# Fitting a minibinder to a MoaD/ThiS family protein

The surface this binder covers is a patch of strands and loops, with a short helical stretch at one side. It offers hydrophobic side chains, charged groups and exposed backbone. The target is a MoaD/ThiS family protein from a Euryarchaeota archaeon, and the minibinder has 94 residues.

Target sequence: MKISFHATVRDIAGISEIELSARTLAELMEALEARFGKRLKDMLVKDGRLRDDVVILVNGQNISHSKGLETELRPEDDIAIFPPVSGG

Starting binder: DKEIERIFKTAVKEAKKVFKDFPDKEELDYSVQVIGDDKENAEVSIYGPSEGNGKVMIVAFRKDGYLTQYILQRPKDAKDPNDIIPHKFRVPLN

Computed backbone of the complex, before any changes:
Amino acid sequence: MKISFHATVRDIAGISEIELSARTLAELMEALEARFGKRLKDMLVKDGRLRDDVVILVNGQNISHSKGLETELRPEDDIAIFPPVSGG
Amino acid sequence: DKEIERIFKTAVKEAKKVFKDFPDKEELDYSVQVIGDDKENAEVSIYGPSEGNGKVMIVAFRKDGYLTQYILQRPKDAKDPNDIIPHKFRVPLN
Repeated sequence: MKISFHATVRDIAGISEIELSARTLAELMEALEARFGKRLKDMLVKDGRLRDDVVILVNGQNISHSKGLETELRPEDDIAIFPPVSGG
Repeated sequence: DKEIERIFKTAVKEAKKVFKDFPDKEELDYSVQVIGDDKENAEVSIYGPSEGNGKVMIVAFRKDGYLTQYILQRPKDAKDPNDIIPHKFRVPLN
């Protein structure tokens, strides 16, 4: 699937988008760590869960209130990753 | 840079269609992300209070002659930090 990085997440990733393969969001986080290092994963995951303030959209929908890391992914999915929506 | 300013102006214009009390350009904080020297991959992040609409972050970039824009809104009365309402738009970038 296509993963796009936005705002300050883009600065940490060093690339605007990448294509990766994963069956769940949890598996995707492991793939992101393998590709970009622990620094990127630690922006997104803490204590085995998505950070409370990170926004991940799967096909334009916020999954934080549904399955989170257990969200199932398909090859055609678009994943967009954003930093916290906070005032700064 | 003319292209960055064009993205910014268009993004603010579209945001005002969604949030009538959205601040003018001069009252907004923003940043630009460019990967290497590729201005074609520039992304503008706009941060501003949207009183009455909560906290808003706008992410906008040019792709294939269009402005693609995400507006991420945390409502004023949200109890959860990740209680985010996404909006997505694509408009021609003239």

Every structure here is computed, as is every verdict on whether binding rises, falls or holds; nothing is measured. Each mutant is built on the working design, the best so far, and compared with it. Swaps are always in the binder.

## 1. Leu72 to Phe

Q: Is swapping Leu72 to Phe likely to hurt the interaction?

A: Yes, it is predicted to hurt badly. Leu72, on the binder's fourth strand, rests against the target's Val55, Phe82 and Val85. With Phe, the binder cannot be placed reliably. The ring is hydrophobic too, but may be too bulky for this spot.

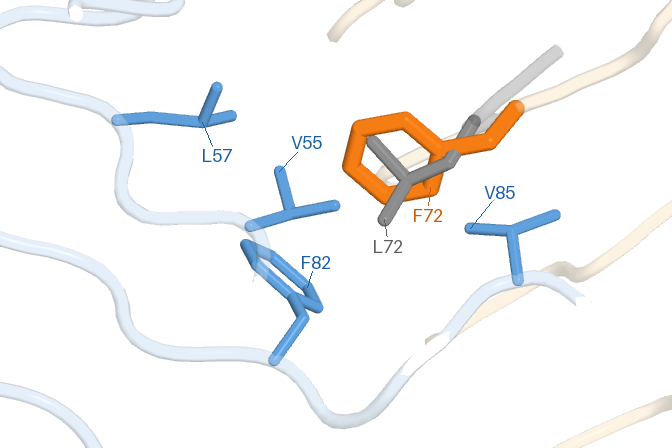
Leu72 to Phe on the earlier pose, with the old side chain gray, the new one orange, and target Val55, Leu57, Phe82 and Val85 blue. Only one of the repeated predictions is pictured each time, with dashes for its possible hydrogen bonds; the description keeps to bonds found in a majority of the models.

## 2. Phe61 to Ile

Q: How would swapping Phe61 to Ile change the interaction?

A: It would weaken it greatly, by prediction. Phe61, on the third strand, lies against the target's His6, and the mutant yields no trustworthy complex. A flat ring plausibly suits histidine better than a branched side chain does.

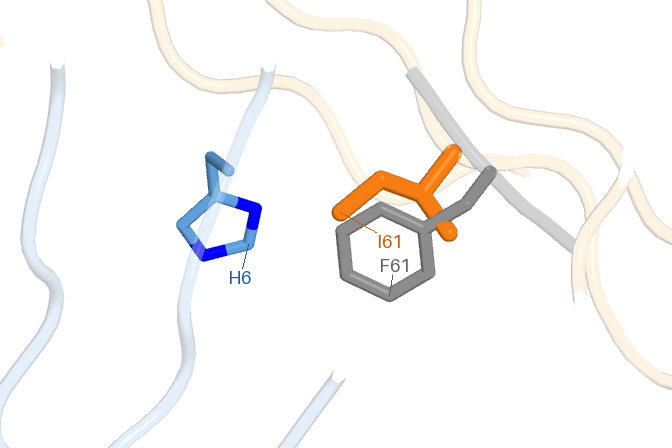
Phe61 to Ile beside target His6.

## 3. Met57 to Tyr

Q: Is Met57 to Tyr a help, a hindrance or neither?

A: A predicted hindrance. From the third strand, Met57 reaches the target's Phe82, Pro83 and Val85. The mutant's placement is uncertain, but we can infer that a flexible chain follows this hydrophobic surface better than a rigid ring.

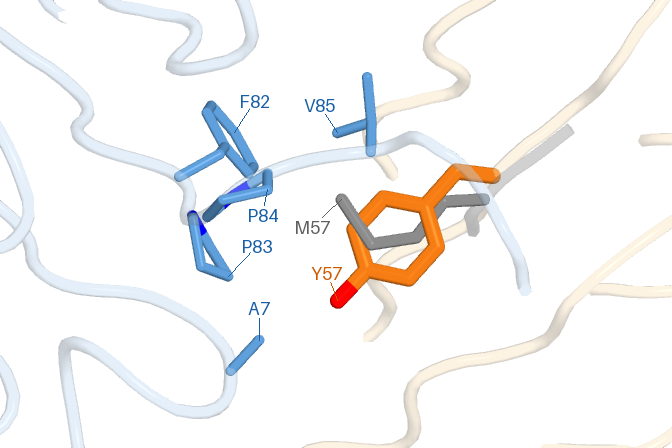
Met57 to Tyr near target Phe82, Pro83, Pro84 and Val85.

## 4. Ser45 to Asn and Pro81 to Asn

Q: Does the mutant with Ser45 to Asn and Pro81 to Asn retain less affinity?

A: No, its computed affinity is about the same. On the second strand, Asn45 settles against the target's Ala7, which Ser only grazed. In a loop, Pro81 touched target Asp52; Asn81 hydrogen-bonds to the backbone from Asp52 to Val54, and through its own backbone to target Asn62.

The binder's Asn82, however, loses its links to target Asn62, Ser64 and His65. The gains and losses may cancel, and neither swap is kept.

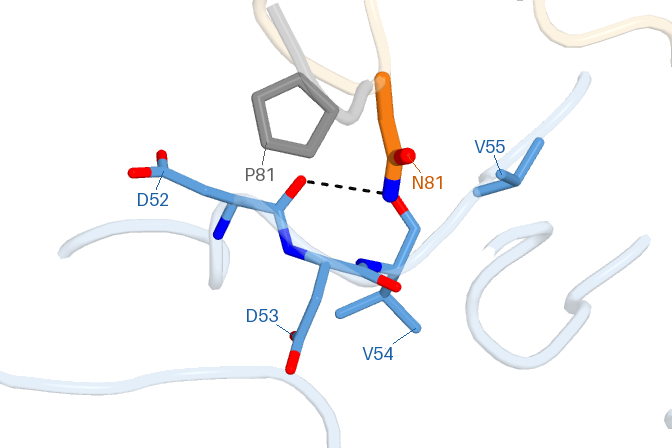
Pro81 to Asn beside target Asp52, Asp53, Val54 and Val55, with the old binder laid onto the new pose.

## 5. Gln33 to His and Ile84 to Val

Q: Could Gln33 to His, together with Ile84 to Val, give a tighter hold?

A: Yes, the modelled hold is tighter. Gln33, on the first strand, simply touched the target's Ala7. His33 also meets Thr8 and Asp11, and forms hydrogen bonds with Asp11, the Ala7 backbone and, through its own backbone, Arg10. In its loop, Val84 keeps the contacts of Ile with target Val55, Val85 and Asn62.

Histidine offers both a flat face and polar nitrogens, which may suit this edge, but the swaps come together and neither can claim the credit. Both enter the working design.

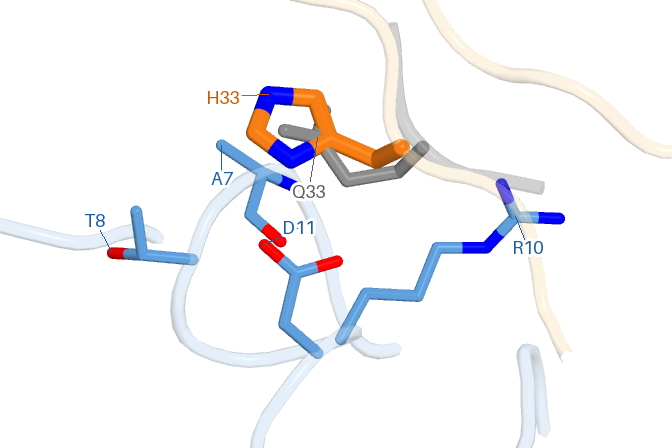
Gln33 to His among target Ala7, Thr8, Arg10 and Asp11.

## 6. Ile35 to Val

Q: Would you expect Ile35 to Val to destabilise the complex?

A: No, predicted stability stays about the same. Either side chain reaches from this loop to the target's Arg10, Gly14, Ile15 and Ser16, so the shorter one seems adequate here. The binder's His33 loses its backbone bond to Arg10. Ile35 stays.

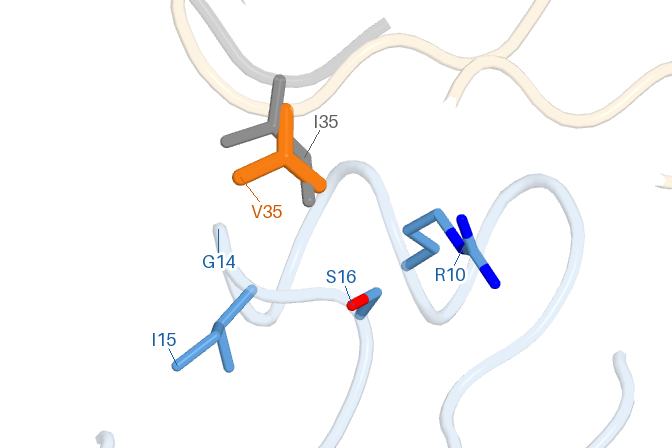
Ile35 to Val beside target Arg10, Gly14, Ile15 and Ser16.

## 7. Lys2 to Pro

Q: Is Lys2 to Pro likely to hurt the interaction?

A: No, the prediction is essentially unchanged. This position begins the binder's first helix, where proline is often tolerated, and neither residue has lasting contact with the target. The swap is not kept.

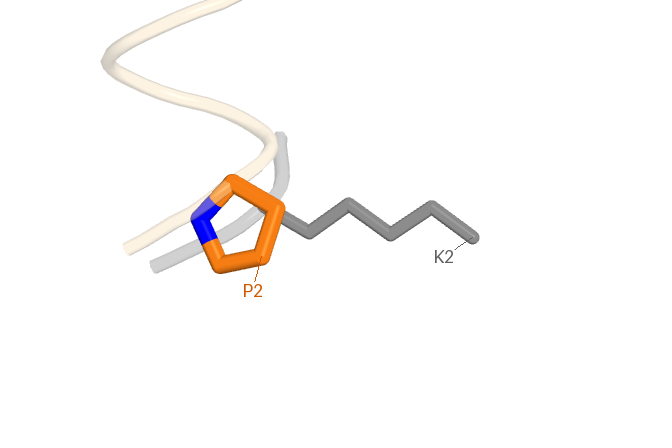
Lys2 to Pro, with no target residue near enough to draw.

## 8. Tyr47 to Phe and Lys55 to Met

Q: How would Tyr47 to Phe, paired with Lys55 to Met, change the interaction?

A: It likely wouldn't change the computed binding. Tyr47, on the second strand, hydrogen-bonds to the backbone of target Pro84 and touches Ser86, as Lys55 on the third strand also touches Ser86. Both replacements lose these contacts, suggesting that this rim contributes little. Elsewhere, the binder's Asp80 bonds to target His65 but approaches the like-charged Asp52. Neither swap is kept.

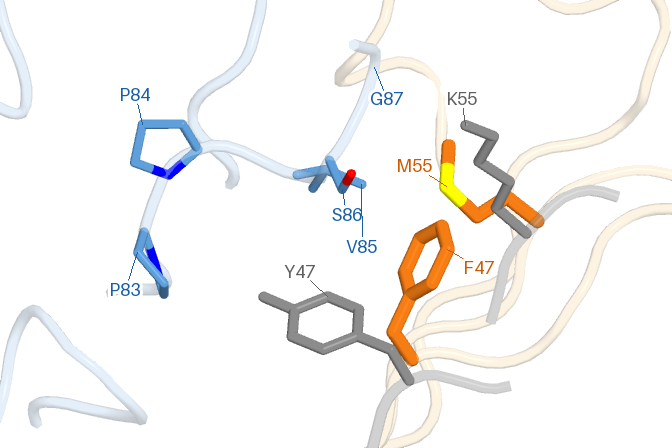
Tyr47 to Phe and Lys55 to Met near target Pro83 through Gly87.

## 9. Glu43 to Gln and Leu72 to Ala

Q: What is your verdict on Glu43 to Gln combined with Leu72 to Ala?

A: A large predicted hindrance. Glu43, on the second strand, hydrogen-bonds to the target's His6 and Ala7 backbone and lies against Arg10; Leu72 covers target Phe82 and Val85. No dependable binding arrangement emerges for the mutant. Gln removes a charge beside arginine and Ala removes hydrophobic bulk, so either or both could be responsible.

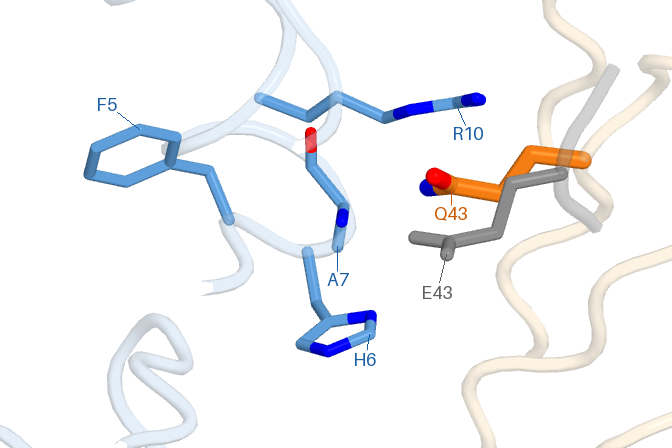
Glu43 to Gln on the earlier pose, near target Phe5, His6, Ala7 and Arg10.

## 10. Asp80 to Lys

Q: Does the Asp80 to Lys mutant retain less affinity than the working design?

A: No, it is predicted to hold more. Neither residue at this loop position touches the target consistently, though the binder's Tyr70 gains contact with target Ala80. The loop runs near the target's Asp52 and Asp53, so a positive charge may be more welcome than a negative one, but no direct contact shows this. Lys80 is carried forward.

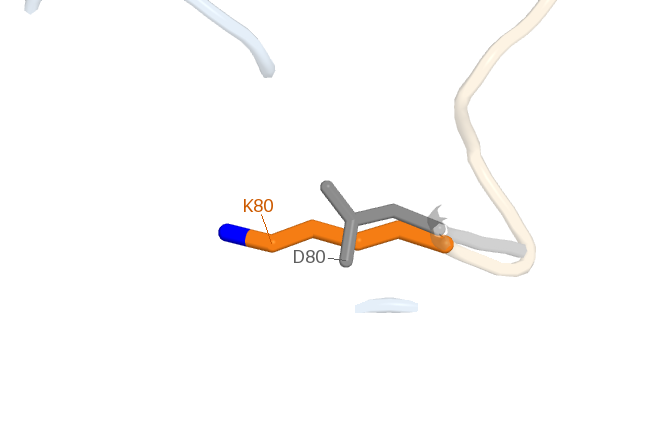
Asp80 to Lys, with no target residue near enough to draw.

## 11. Met57 to Val

Q: Could Met57 to Val give a tighter hold?

A: No, the modelled hold is looser. Met spans the target's Phe82, Pro83 and Val85, whereas Val only brushes Val85 and Ser86. A salt bridge gained between the binder's Glu43 and target Arg10 does not make up the difference. Taken with the Tyr mutant, this suggests a need for both reach and flexibility, and Met57 stays.

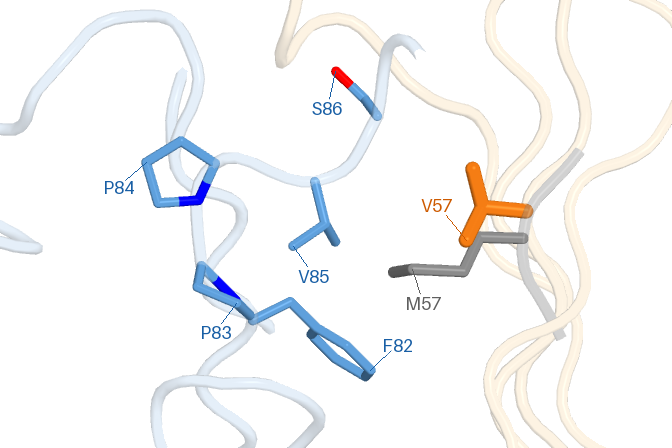
Met57 to Val beside target Phe82 through Ser86.

## 12. Arg74 to His

Q: Would you expect Arg74 to His to destabilise the complex?

A: Yes, severely, according to the prediction. Arg74, on the fourth strand, leans on the target's Val85, and with His the binder's position becomes unclear. Arginine's length or charge may matter, though so modest a contact hardly explains so large a loss.

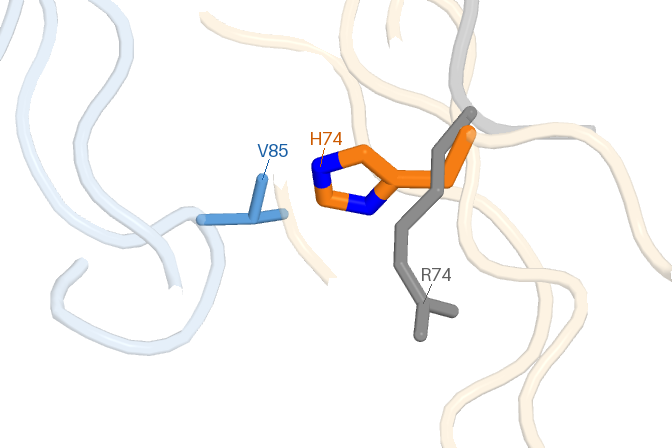
Arg74 to His beside target Val85.

## 13. Pro49 to Glu

Q: Is Pro49 to Glu likely to hurt the interaction?

A: No, it is actually expected to help. Neither residue at this second-strand position stays in touch with the target. Elsewhere, the binder's Glu43 gains the salt bridge with target Arg10, while Tyr70 leaves target Ala80. Removing proline might let the strand settle differently, but the contacts leave the cause open. Glu49 joins the working design.

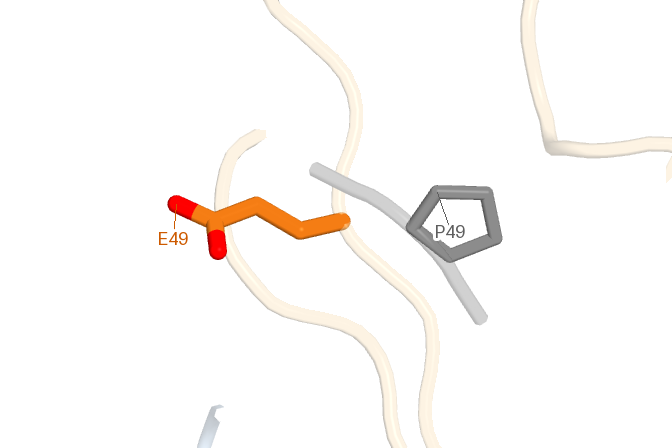
Pro49 to Glu, with no target residue near enough to draw.

## 14. Leu72 to Tyr

Q: How would Leu72 to Tyr change the interaction?

A: It would sharply weaken predicted binding. Tyr keeps the contacts of Leu with target Phe82 and Val85, adds Val55, and hydrogen-bonds to the Pro83 backbone. Yet the binder's Met57 loses target Pro83, Phe61 loses target His6, and the Glu43 salt bridge breaks. As with Phe, a ring here probably crowds the interface, so local gains can mislead. Leu72 stays.

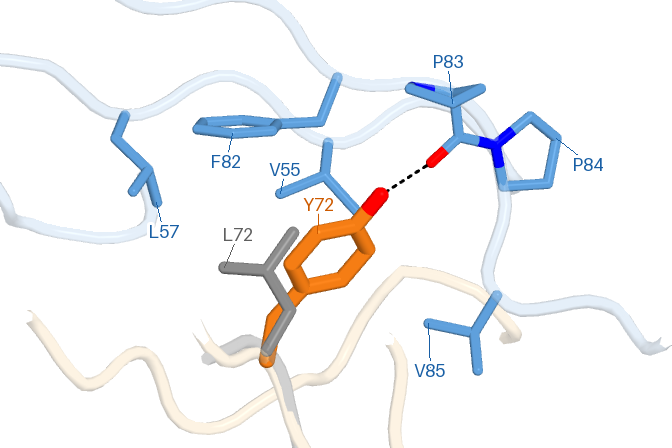
Leu72 to Tyr among target Val55, Leu57 and Phe82 through Val85.

## 15. Phe61 to Tyr

Q: Is Phe61 to Tyr a help, a hindrance or neither?

A: A hindrance to computed binding. Tyr only skims the target's His6, where Phe sat against it, and the binder's Glu43 loses its salt bridge to target Arg10. Given the Ile result too, the site seems to want the particular fit of a plain phenyl ring. Phe61 stays.

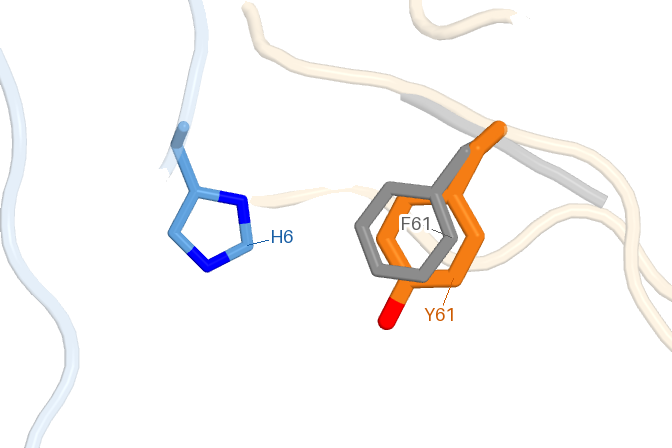
Phe61 to Tyr beside target His6.

## 16. Ile35 to Val

Q: With Lys80 and Glu49 now in place, does the Ile35 to Val mutant retain less affinity?

A: Yes, it is predicted to retain less. Val still meets target Arg10, Gly14, Ile15 and Ser16. The binder's His33 again loses its backbone bond to Arg10, and this time Asn82 also loses a bond to the backbone of target Arg51. That distant change is no clear explanation, but the same swap can evidently fare differently in another background. Ile35 stays.

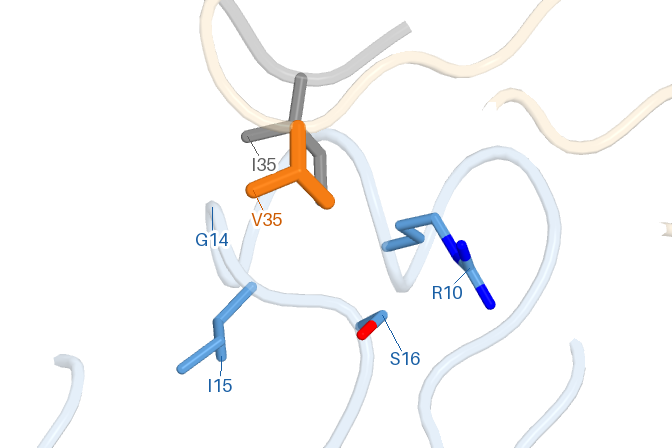
Ile35 to Val beside target Arg10, Gly14, Ile15 and Ser16.

## What this target wants

The best design carries Gln33 to His, Pro49 to Glu, Asp80 to Lys and Ile84 to Val. It is predicted to bind far better than the start, with a confidently modelled interface.

Final binder: DKEIERIFKTAVKEAKKVFKDFPDKEELDYSVHVIGDDKENAEVSIYGESEGNGKVMIVAFRKDGYLTQYILQRPKDAKKPNDVIPHKFRVPLN

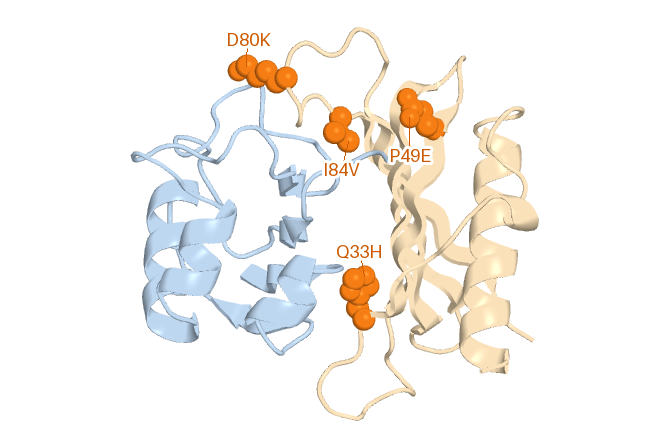
The final complex, with the target pale blue, the binder pale orange and the changed side chains as orange spheres.

Over the target's Phe82 and Val85, the predictions favor flexible Met57 and medium-sized Leu72, with Arg74 kept alongside. The binder's Val59 and Tyr70, never varied, also cover Phe82. Against target His6, they favor Phe61.

Around the target's Arg10 and Asp11, the favored design offers polar His33, hydrophobic Ile35 and acidic Glu43, though His33 and Glu43 are never tested alone. Near target Asp52 and Asn62, the binder's Asn82 and the backbone of Val84 supply hydrogen bonds. Outside direct contact, Lys80 and Glu49 are preferred for less certain reasons.

The predictions argue against aromatic rings at binder positions 57 and 72, Val at 57, Ile or Tyr at 61, His at 74 and, in the final background, Val at 35. They favor side chains that fit without disturbing their neighbours, even over ones that make more contacts.